Biochemist: This site mixes lysines, glutamates and hydrophobic side chains across a helix and neighbouring strands. How does an antibody satisfy both kinds of charge while covering the greasy parts? The target is an Amphi-Trp domain-containing protein from Rhodobacterales.

Target sequence: MGNSKTSFRHDSLQDAKTLKSLLSSLSKGFSKGELTLSDDDDELVLETGELMNLRIKAEREDGRCVFSLRVTWADPAEAPHAKGTPRIDV

Starting antibody Fv: VH: QVQLVQSGAEVKKPGASVKVSCKAFGYTFTSHKIHWVRQAPGQGLEWVGWIYPKSGRTNYAQKFQGRVTMTRDTSISTAYMELSRLRSDDTAVYYCARDVLHQIPQTIEVYWGQGTMVTVSS VL: DIQMTQSPSSVSASVGDRVTIACRASQSIGKDLNWYQQRPGKAPQLLIYAASKLASGVPSRFSGSGSGTDFTLTINSLQPEDFATYYCQQGYSYPWTFGGGTKLEIK

Predicted starting complex, target first:
Amino acid sequence: MGNSKTSFRHDSLQDAKTLKSLLSSLSKGFSKGELTLSDDDDELVLETGELMNLRIKAEREDGRCVFSLRVTWADPAEAPHAKGTPRIDV
Amino acid sequence: QVQLVQSGAEVKKPGASVKVSCKAFGYTFTSHKIHWVRQAPGQGLEWVGWIYPKSGRTNYAQKFQGRVTMTRDTSISTAYMELSRLRSDDTAVYYCARDVLHQIPQTIEVYWGQGTMVTVSS
Amino acid sequence: DIQMTQSPSSVSASVGDRVTIACRASQSIGKDLNWYQQRPGKAPQLLIYAASKLASGVPSRFSGSGSGTDFTLTINSLQPEDFATYYCQQGYSYPWTFGGGTKLEIK
Repeated sequence: MGNSKTSFRHDSLQDAKTLKSLLSSLSKGFSKGELTLSDDDDELVLETGELMNLRIKAEREDGRCVFSLRVTWADPAEAPHAKGTPRIDV
Repeated sequence: QVQLVQSGAEVKKPGASVKVSCKAFGYTFTSHKIHWVRQAPGQGLEWVGWIYPKSGRTNYAQKFQGRVTMTRDTSISTAYMELSRLRSDDTAVYYCARDVLHQIPQTIEVYWGQGTMVTVSS
Repeated sequence: DIQMTQSPSSVSASVGDRVTIACRASQSIGKDLNWYQQRPGKAPQLLIYAASKLASGVPSRFSGSGSGTDFTLTINSLQPEDFATYYCQQGYSYPWTFGGGTKLEIK
């Protein structure tokens, strides 16, 4: 039985073609509402929210360029109440 | 070994409801969506909707909105699809499927249940 | 909804033949096109995903191509076990929609 991760990290060197492929796969994950990121026998699975915060930062300094994209959302699985329906546990 | 095992065939009259079950084995049931797809005899495949077991969120094809309810019981790793106000053209094999699109690595896994025949006749 | 039009609806061919099945989407779906094989009495099985990538365990005689609206499944050197119905399916947006199917009959 595989263990669920609470974090995932990936470092790689990509050219334009392979970076496009990865970003397209990530885009499809957001469109389908699920991201699955794995290494070896472990995986991190994120259910996406209906609305997500997007922050894009880009910098150029001293011959270096950095592009970062940050997407955050509330974990739908951690909501104590279903959409508009209260729940009471006894 | 991922496996989806569905409940047995059902015969129903028009106006009744049917509830089909899909029990998951070999993976963490709550992590991934379960889709429902049906196939009328001699016909093609038609998507009914999905449920995300961890959150309970659902997404139904518009054709079935108002007649289908998808639920799950995470304690027994089982998804359910209930279709109400049955008509003769609801006669079909109903499949559950687990569709996982991995971003890293970039792969896909798709597993189907064996199907559940639902016959609606007077 | 994205309509998927599949042709031909059936084809009869001999072992060793090359068979080509076409699928057209009513709007661009990029490469978000899957092909399924369904043998009689069985659930569909994934053959091709992302228009051209072989699913695990699928023989190399199967290939897929295309992007946008026009897609093709090709079976090279047809084998007796390839008797089945083949469906294309777009995964671009919900609802999932499928082509009408192509029944492949072995002479």

Structural biologist: We can compare variants, each made from the best so far, the working design. All structures and binding effects here are computed predictions, not experimental results. Antibody residues carry HC or LC for heavy or light chain, and unprefixed residues are the target's. Numbering is sequential along each chain.

Biochemist: The first round is HC Q106L, in CDR-H3. The glutamine hydrogen-bonds to S21 and rests against S25 on the target helix. How does leucine fare?

Structural biologist: It is predicted to diminish binding. No reliable pose emerges, so I can only infer that the hydrogen bond, which leucine's side chain cannot make, matters.

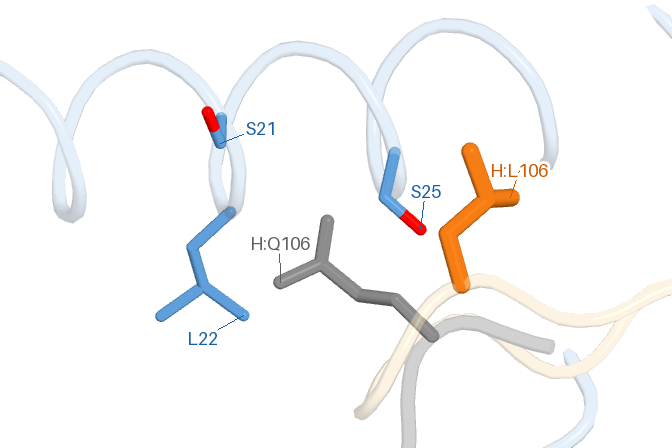
HC Q106L near target S21, L22 and S25, with the old side chain gray, the new one orange and target residues blue. Here and below, any dashes link polar atoms that lie close in one sampled model; the text follows the consensus of the predictions, so the two can differ.

Biochemist: In the same loop, HC Q103 lies against S25, L26 and L35 and hydrogen-bonds to the T36 backbone, partly through its own backbone. What about HC Q103R?

Structural biologist: That substitution is predicted to be severely damaging, and the complex cannot be placed with confidence. Arginine may be too long, and its charge would sit poorly beside leucines.

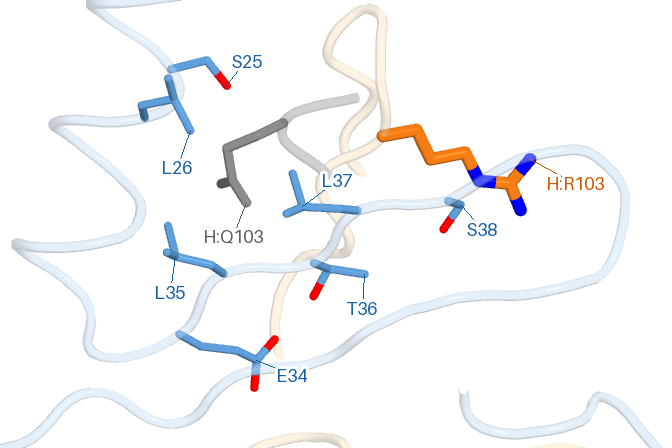
HC Q103R laid onto the earlier design's pose, near target S25, L26, L35 and T36.

Biochemist: And HC Q103Y, offering those same neighbours an aromatic ring?

Structural biologist: Tyrosine is predicted to diminish binding sharply, again without a trustworthy pose. Since it is uncharged, the shared problem is probably bulk between helix and strand.

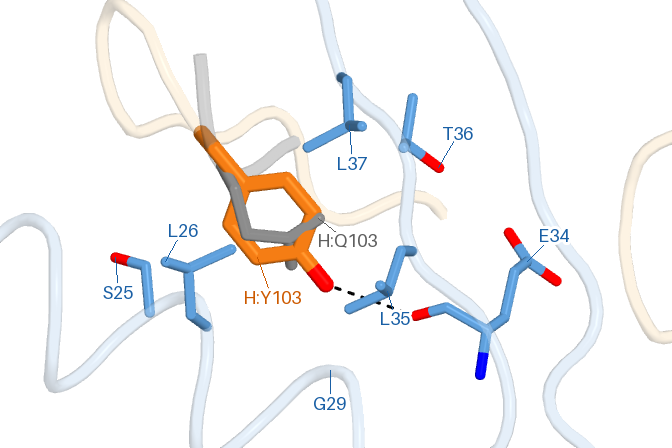
HC Q103Y among target S25, L26, G29, L35 and T36.

Biochemist: LC G91, in CDR-L3, only grazes K32. What does LC G91D do?

Structural biologist: It is predicted to boost binding and enters the working design. The aspartate forms a salt bridge with K28, while HC D99 gains one with K32. Pairing both helix lysines with carboxylates plausibly explains the gain.

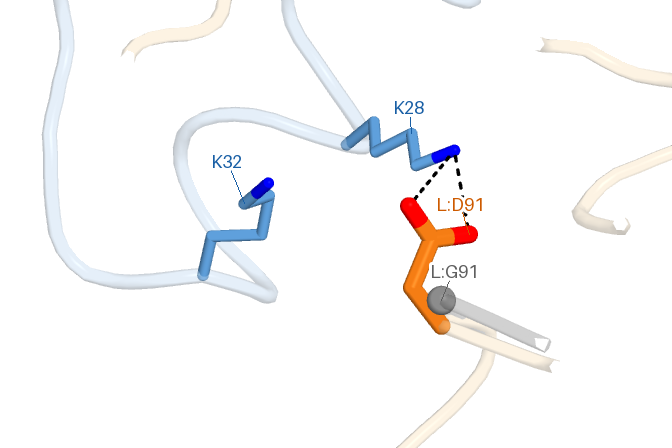
LC G91D with target K28 and K32.

Biochemist: In CDR-H2, HC S55 hydrogen-bonds to E47 and touches P76. How does HC S55K compare?

Structural biologist: The change is predicted to be damaging. Lysine lies against A77 without pairing with E47, and HC R57 loses its hydrogen bond to the T48 backbone. HC Q106 gains packing on S21 and L22, apparently too little compensation. A nearby opposite charge does not guarantee a salt bridge.

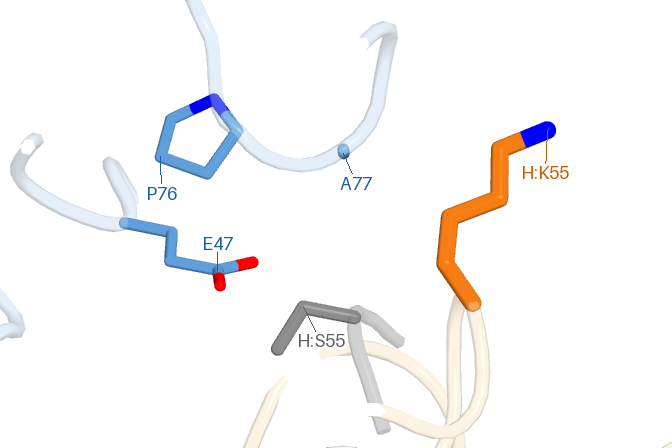
HC S55K beside target E47, P76 and A77.

Biochemist: Besides that bond to T48, HC R57 makes a salt bridge with E47 and contacts P76. What happens with HC R57K?

Structural biologist: Although the charge is kept, this is predicted to diminish binding. Lysine trades those contacts for a salt bridge with E50, and HC H32 loses packing on E34. Arginine's broad guanidinium group probably serves several partners in a way that a single amine cannot.

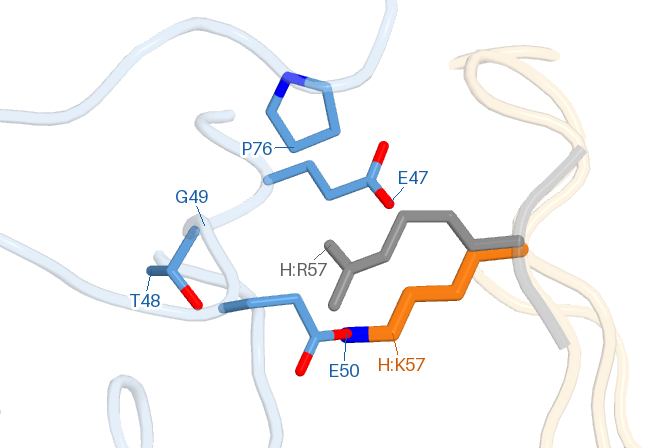
HC R57K with target E47, T48, E50 and P76.

Biochemist: Back in CDR-H3, HC P105 just brushes S38. What comes of HC P105L?

Structural biologist: It is predicted to be strongly advantageous and is carried forward. Leucine also hardly reaches S38, so its own contacts do not explain this. Elsewhere, HC K33 gains a salt bridge and a backbone hydrogen bond with E34, and HC L101 meets K32. Hydrogen bonds from HC H32 to E43 and HC Q103 to the S25 backbone disappear, as does HC I104's contact with L22. Perhaps removing proline's backbone constraint lets the interface settle differently.

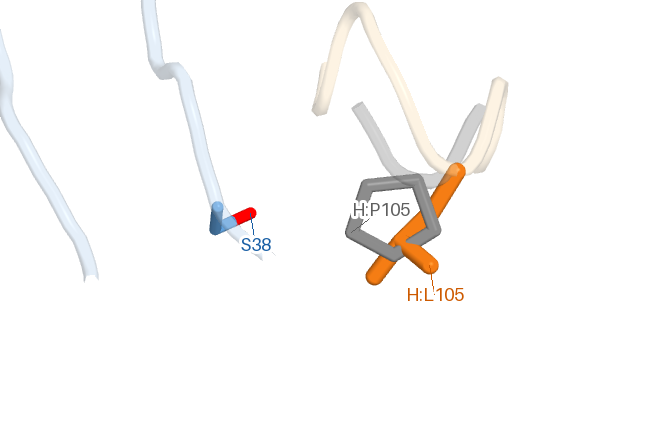
HC P105L near target S38.

Biochemist: Next door, HC I104 sits against F8 and H10. How does HC I104S do?

Structural biologist: Serine is predicted to be very damaging. It makes only glancing contact with F8 and S38, and HC H102 loses its packing on T36 and hydrogen bond to S38. The target's rings seem to need a substantial hydrophobic partner, which may also steady the loop.

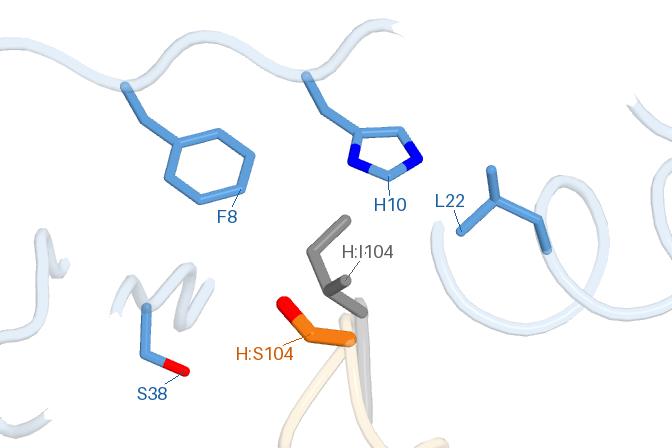
HC I104S with target F8, H10, L22 and S38.

Biochemist: HC H32, in CDR-H1, hydrogen-bonds to E34 and packs against E34, T36 and V45. What if HC H32G removes that side chain?

Structural biologist: That is predicted to be tolerated, with little change, and the working design keeps histidine. Glycine scarcely touches E34. Hydrogen bonds from the HC K33 backbone to E34 and from LC Y94 to the K32 backbone are lost, while HC S55 gains contact with A77 and HC L105 with S38. Either these compensate, or the histidine contributes less than its contacts suggest.

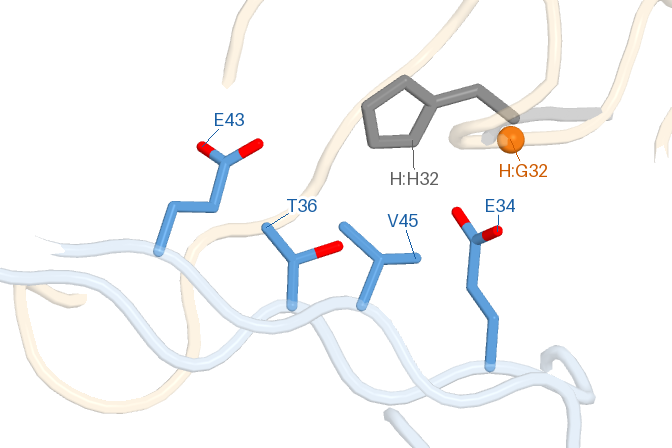
HC H32G near target E34, T36, E43 and V45.

Biochemist: LC Y92, in CDR-L3, has only marginal contact with S31. What about LC Y92F?

Structural biologist: Predicted binding is essentially unchanged, so tyrosine stays. Phenylalanine is equally peripheral, suggesting that the hydroxyl matters little. HC L105 gains packing on S38, and LC Y94 loses its bond to the K32 backbone.

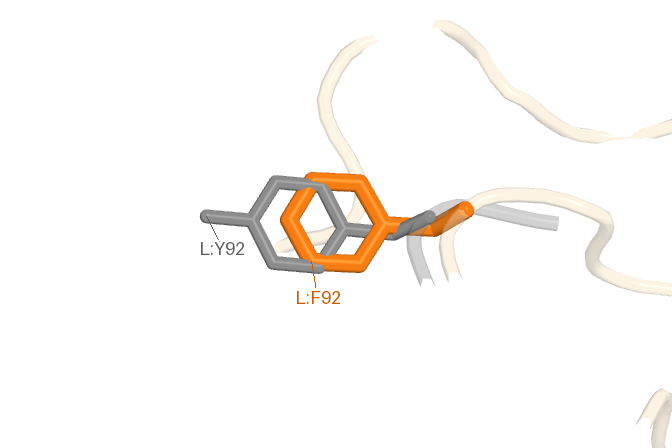
LC Y92F, with no target residue close enough to be drawn.

Biochemist: The next round is HC L105Q, replacing the leucine that skims S38. Where does it rank?

Structural biologist: About level: it is predicted to be tolerated, and leucine remains. Glutamine hydrogen-bonds to the side chain and backbone of S38, but HC H102 loses packing on T36 and HC Q103 on S25. That such different residues perform alike suggests the earlier gain comes from removing proline.

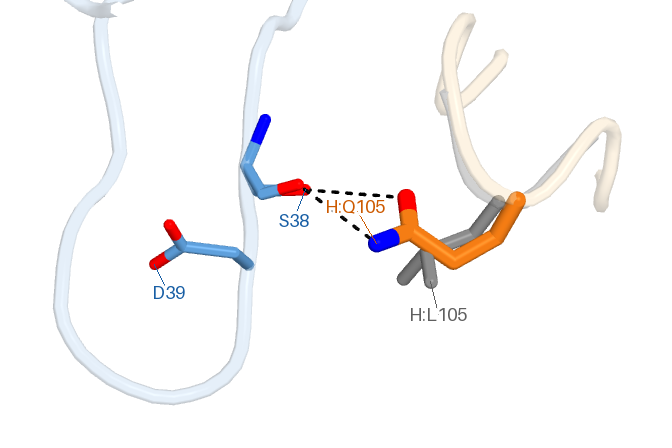
HC L105Q beside target S38 and D39.

Biochemist: In CDR-L1, LC D32 lies against K28 and forms a salt bridge with it. What follows from LC D32S?

Structural biologist: It is predicted to diminish binding greatly, leaving no dependable pose. Serine is polar but neutral, so the missing charge is the likely cause.

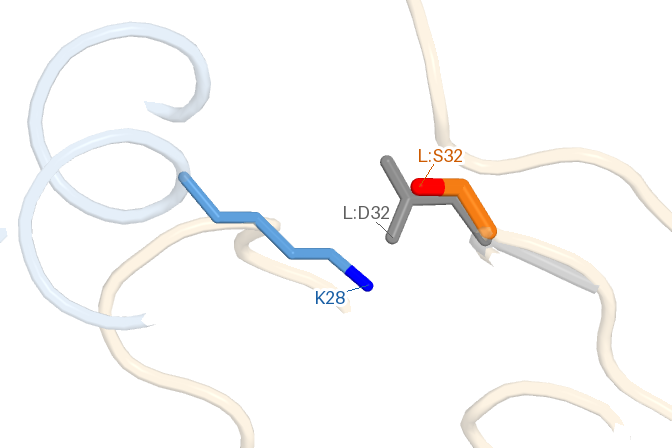
LC D32S laid onto the earlier design's pose, beside target K28.

Biochemist: And LC D32G, at that same contact with K28?

Structural biologist: Glycine too is predicted to be severely damaging, with the pose uncertain. Both variants retain LC D91, so that aspartate apparently cannot stand in for this one.

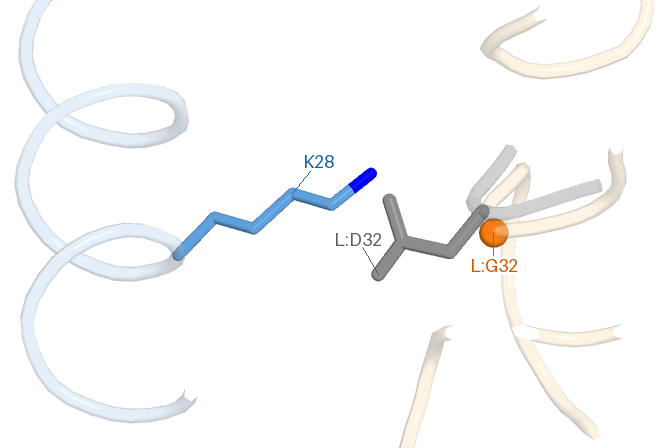
LC D32G superimposed on the earlier design's pose, with target K28.

Biochemist: HC L101, in CDR-H3, rests on K28 and K32. How does HC L101V fare?

Structural biologist: The substitution is predicted to be damaging. Valine still touches both lysines, and LC D91 gains a salt bridge with K32, while LC Y94 loses its bond to that residue's backbone. The contacts give no clear explanation, though leucine's longer reach may cover the lysines' hydrocarbon stems better.

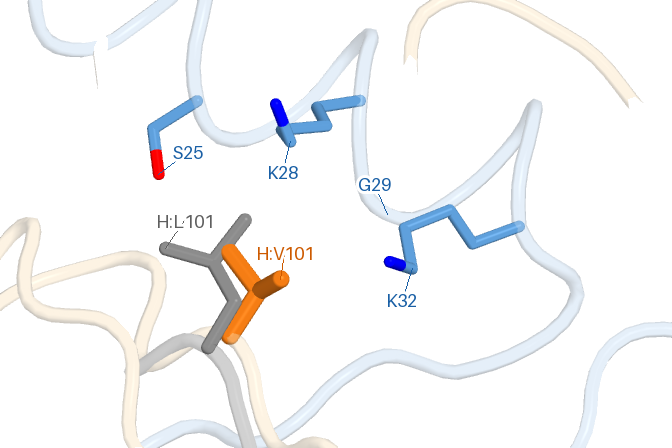
HC L101V with target S25, K28, G29 and K32.

Biochemist: Its neighbour HC V100 contacts T36. What does HC V100N bring?

Structural biologist: Asparagine is predicted to diminish binding steeply. There is no reliable structure to inspect, but a polar amide may be costly to bury where valine meets the threonine.

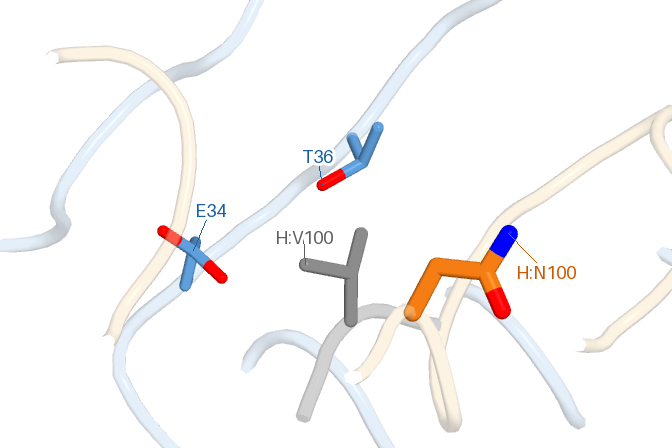
HC V100N near target E34 and T36.

Biochemist: HC Q106 now touches both S21 and S25, still hydrogen-bonding to S21. What about HC Q106V?

Structural biologist: Valine is predicted to be damaging. It keeps only the S25 contact, and LC Y94 loses its bond to the K32 backbone. Together with leucine's result, this suggests a preference for a polar group that reaches S21.

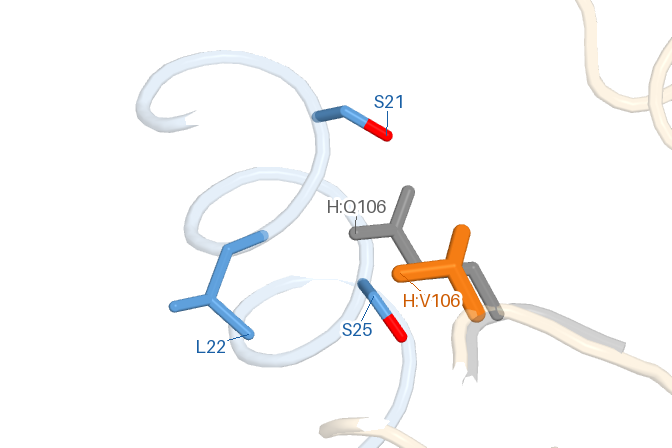
HC Q106V beside target S21, L22 and S25.

Biochemist: HC Q103 sits against S25, L26 and L35, with hydrogen bonds from its backbone to S25 and T36 and from its side chain to the T36 backbone. How does HC Q103I compare?

Structural biologist: It is predicted to boost binding and joins the working design. Isoleucine gives up the side-chain bond, keeps the backbone bonds and packing, and reaches L37, as HC I104 now does. HC Y52 loses a hydrogen bond to E34, and HC H102 its contact with T36. This leucine-lined space seems to suit a compact hydrophobic residue, accept glutamine and exclude larger side chains.

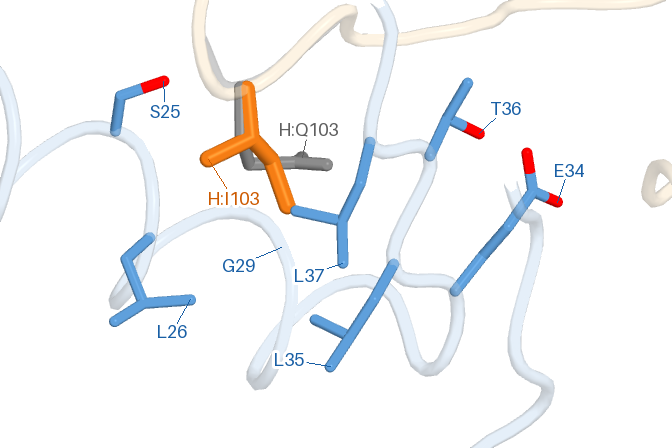
HC Q103I among target S25, L26, L35, T36 and L37.

Biochemist: Which design ranks highest overall?

Structural biologist: The one with HC Q103I+P105L and LC G91D, a combination predicted to boost binding greatly over the start.

Its sequence: VH: QVQLVQSGAEVKKPGASVKVSCKAFGYTFTSHKIHWVRQAPGQGLEWVGWIYPKSGRTNYAQKFQGRVTMTRDTSISTAYMELSRLRSDDTAVYYCARDVLHIILQTIEVYWGQGTMVTVSS VL: DIQMTQSPSSVSASVGDRVTIACRASQSIGKDLNWYQQRPGKAPQLLIYAASKLASGVPSRFSGSGSGTDFTLTINSLQPEDFATYYCQQDYSYPWTFGGGTKLEIK

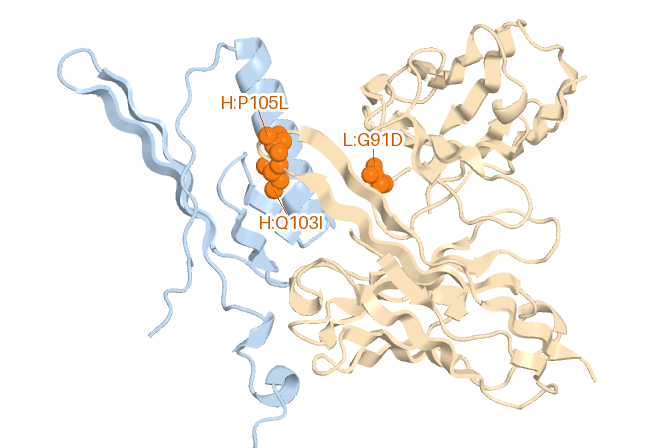
The whole final complex, with the target pale blue, the binder pale orange and side chains that differ from the start as orange spheres.

Biochemist: So what does this target want from a binder?

Structural biologist: The predictions favor a largely hydrophobic CDR-H3 whose backbone pairs with the strand at T36. That means HC V100 on T36, HC L101 across the lysines, HC I103 among L26, L35 and L37, and HC I104 against F8 and H10. Around this core, they favor carboxylates at LC D32, LC D91 and HC D99 for K28 and K32, small polar HC S55 and the guanidinium of HC R57 for E47, and the amide of HC Q106 for S21.

HC positions 32 and 105 and LC position 92 appear more forgiving. The predictions disfavor proline at HC 105, bulky residues at HC 103, polar replacements at HC 100 or 104, a shorter side chain at HC 101, aliphatic ones at HC 106, lysine at HC 55 or 57, and losing the charge at LC 32.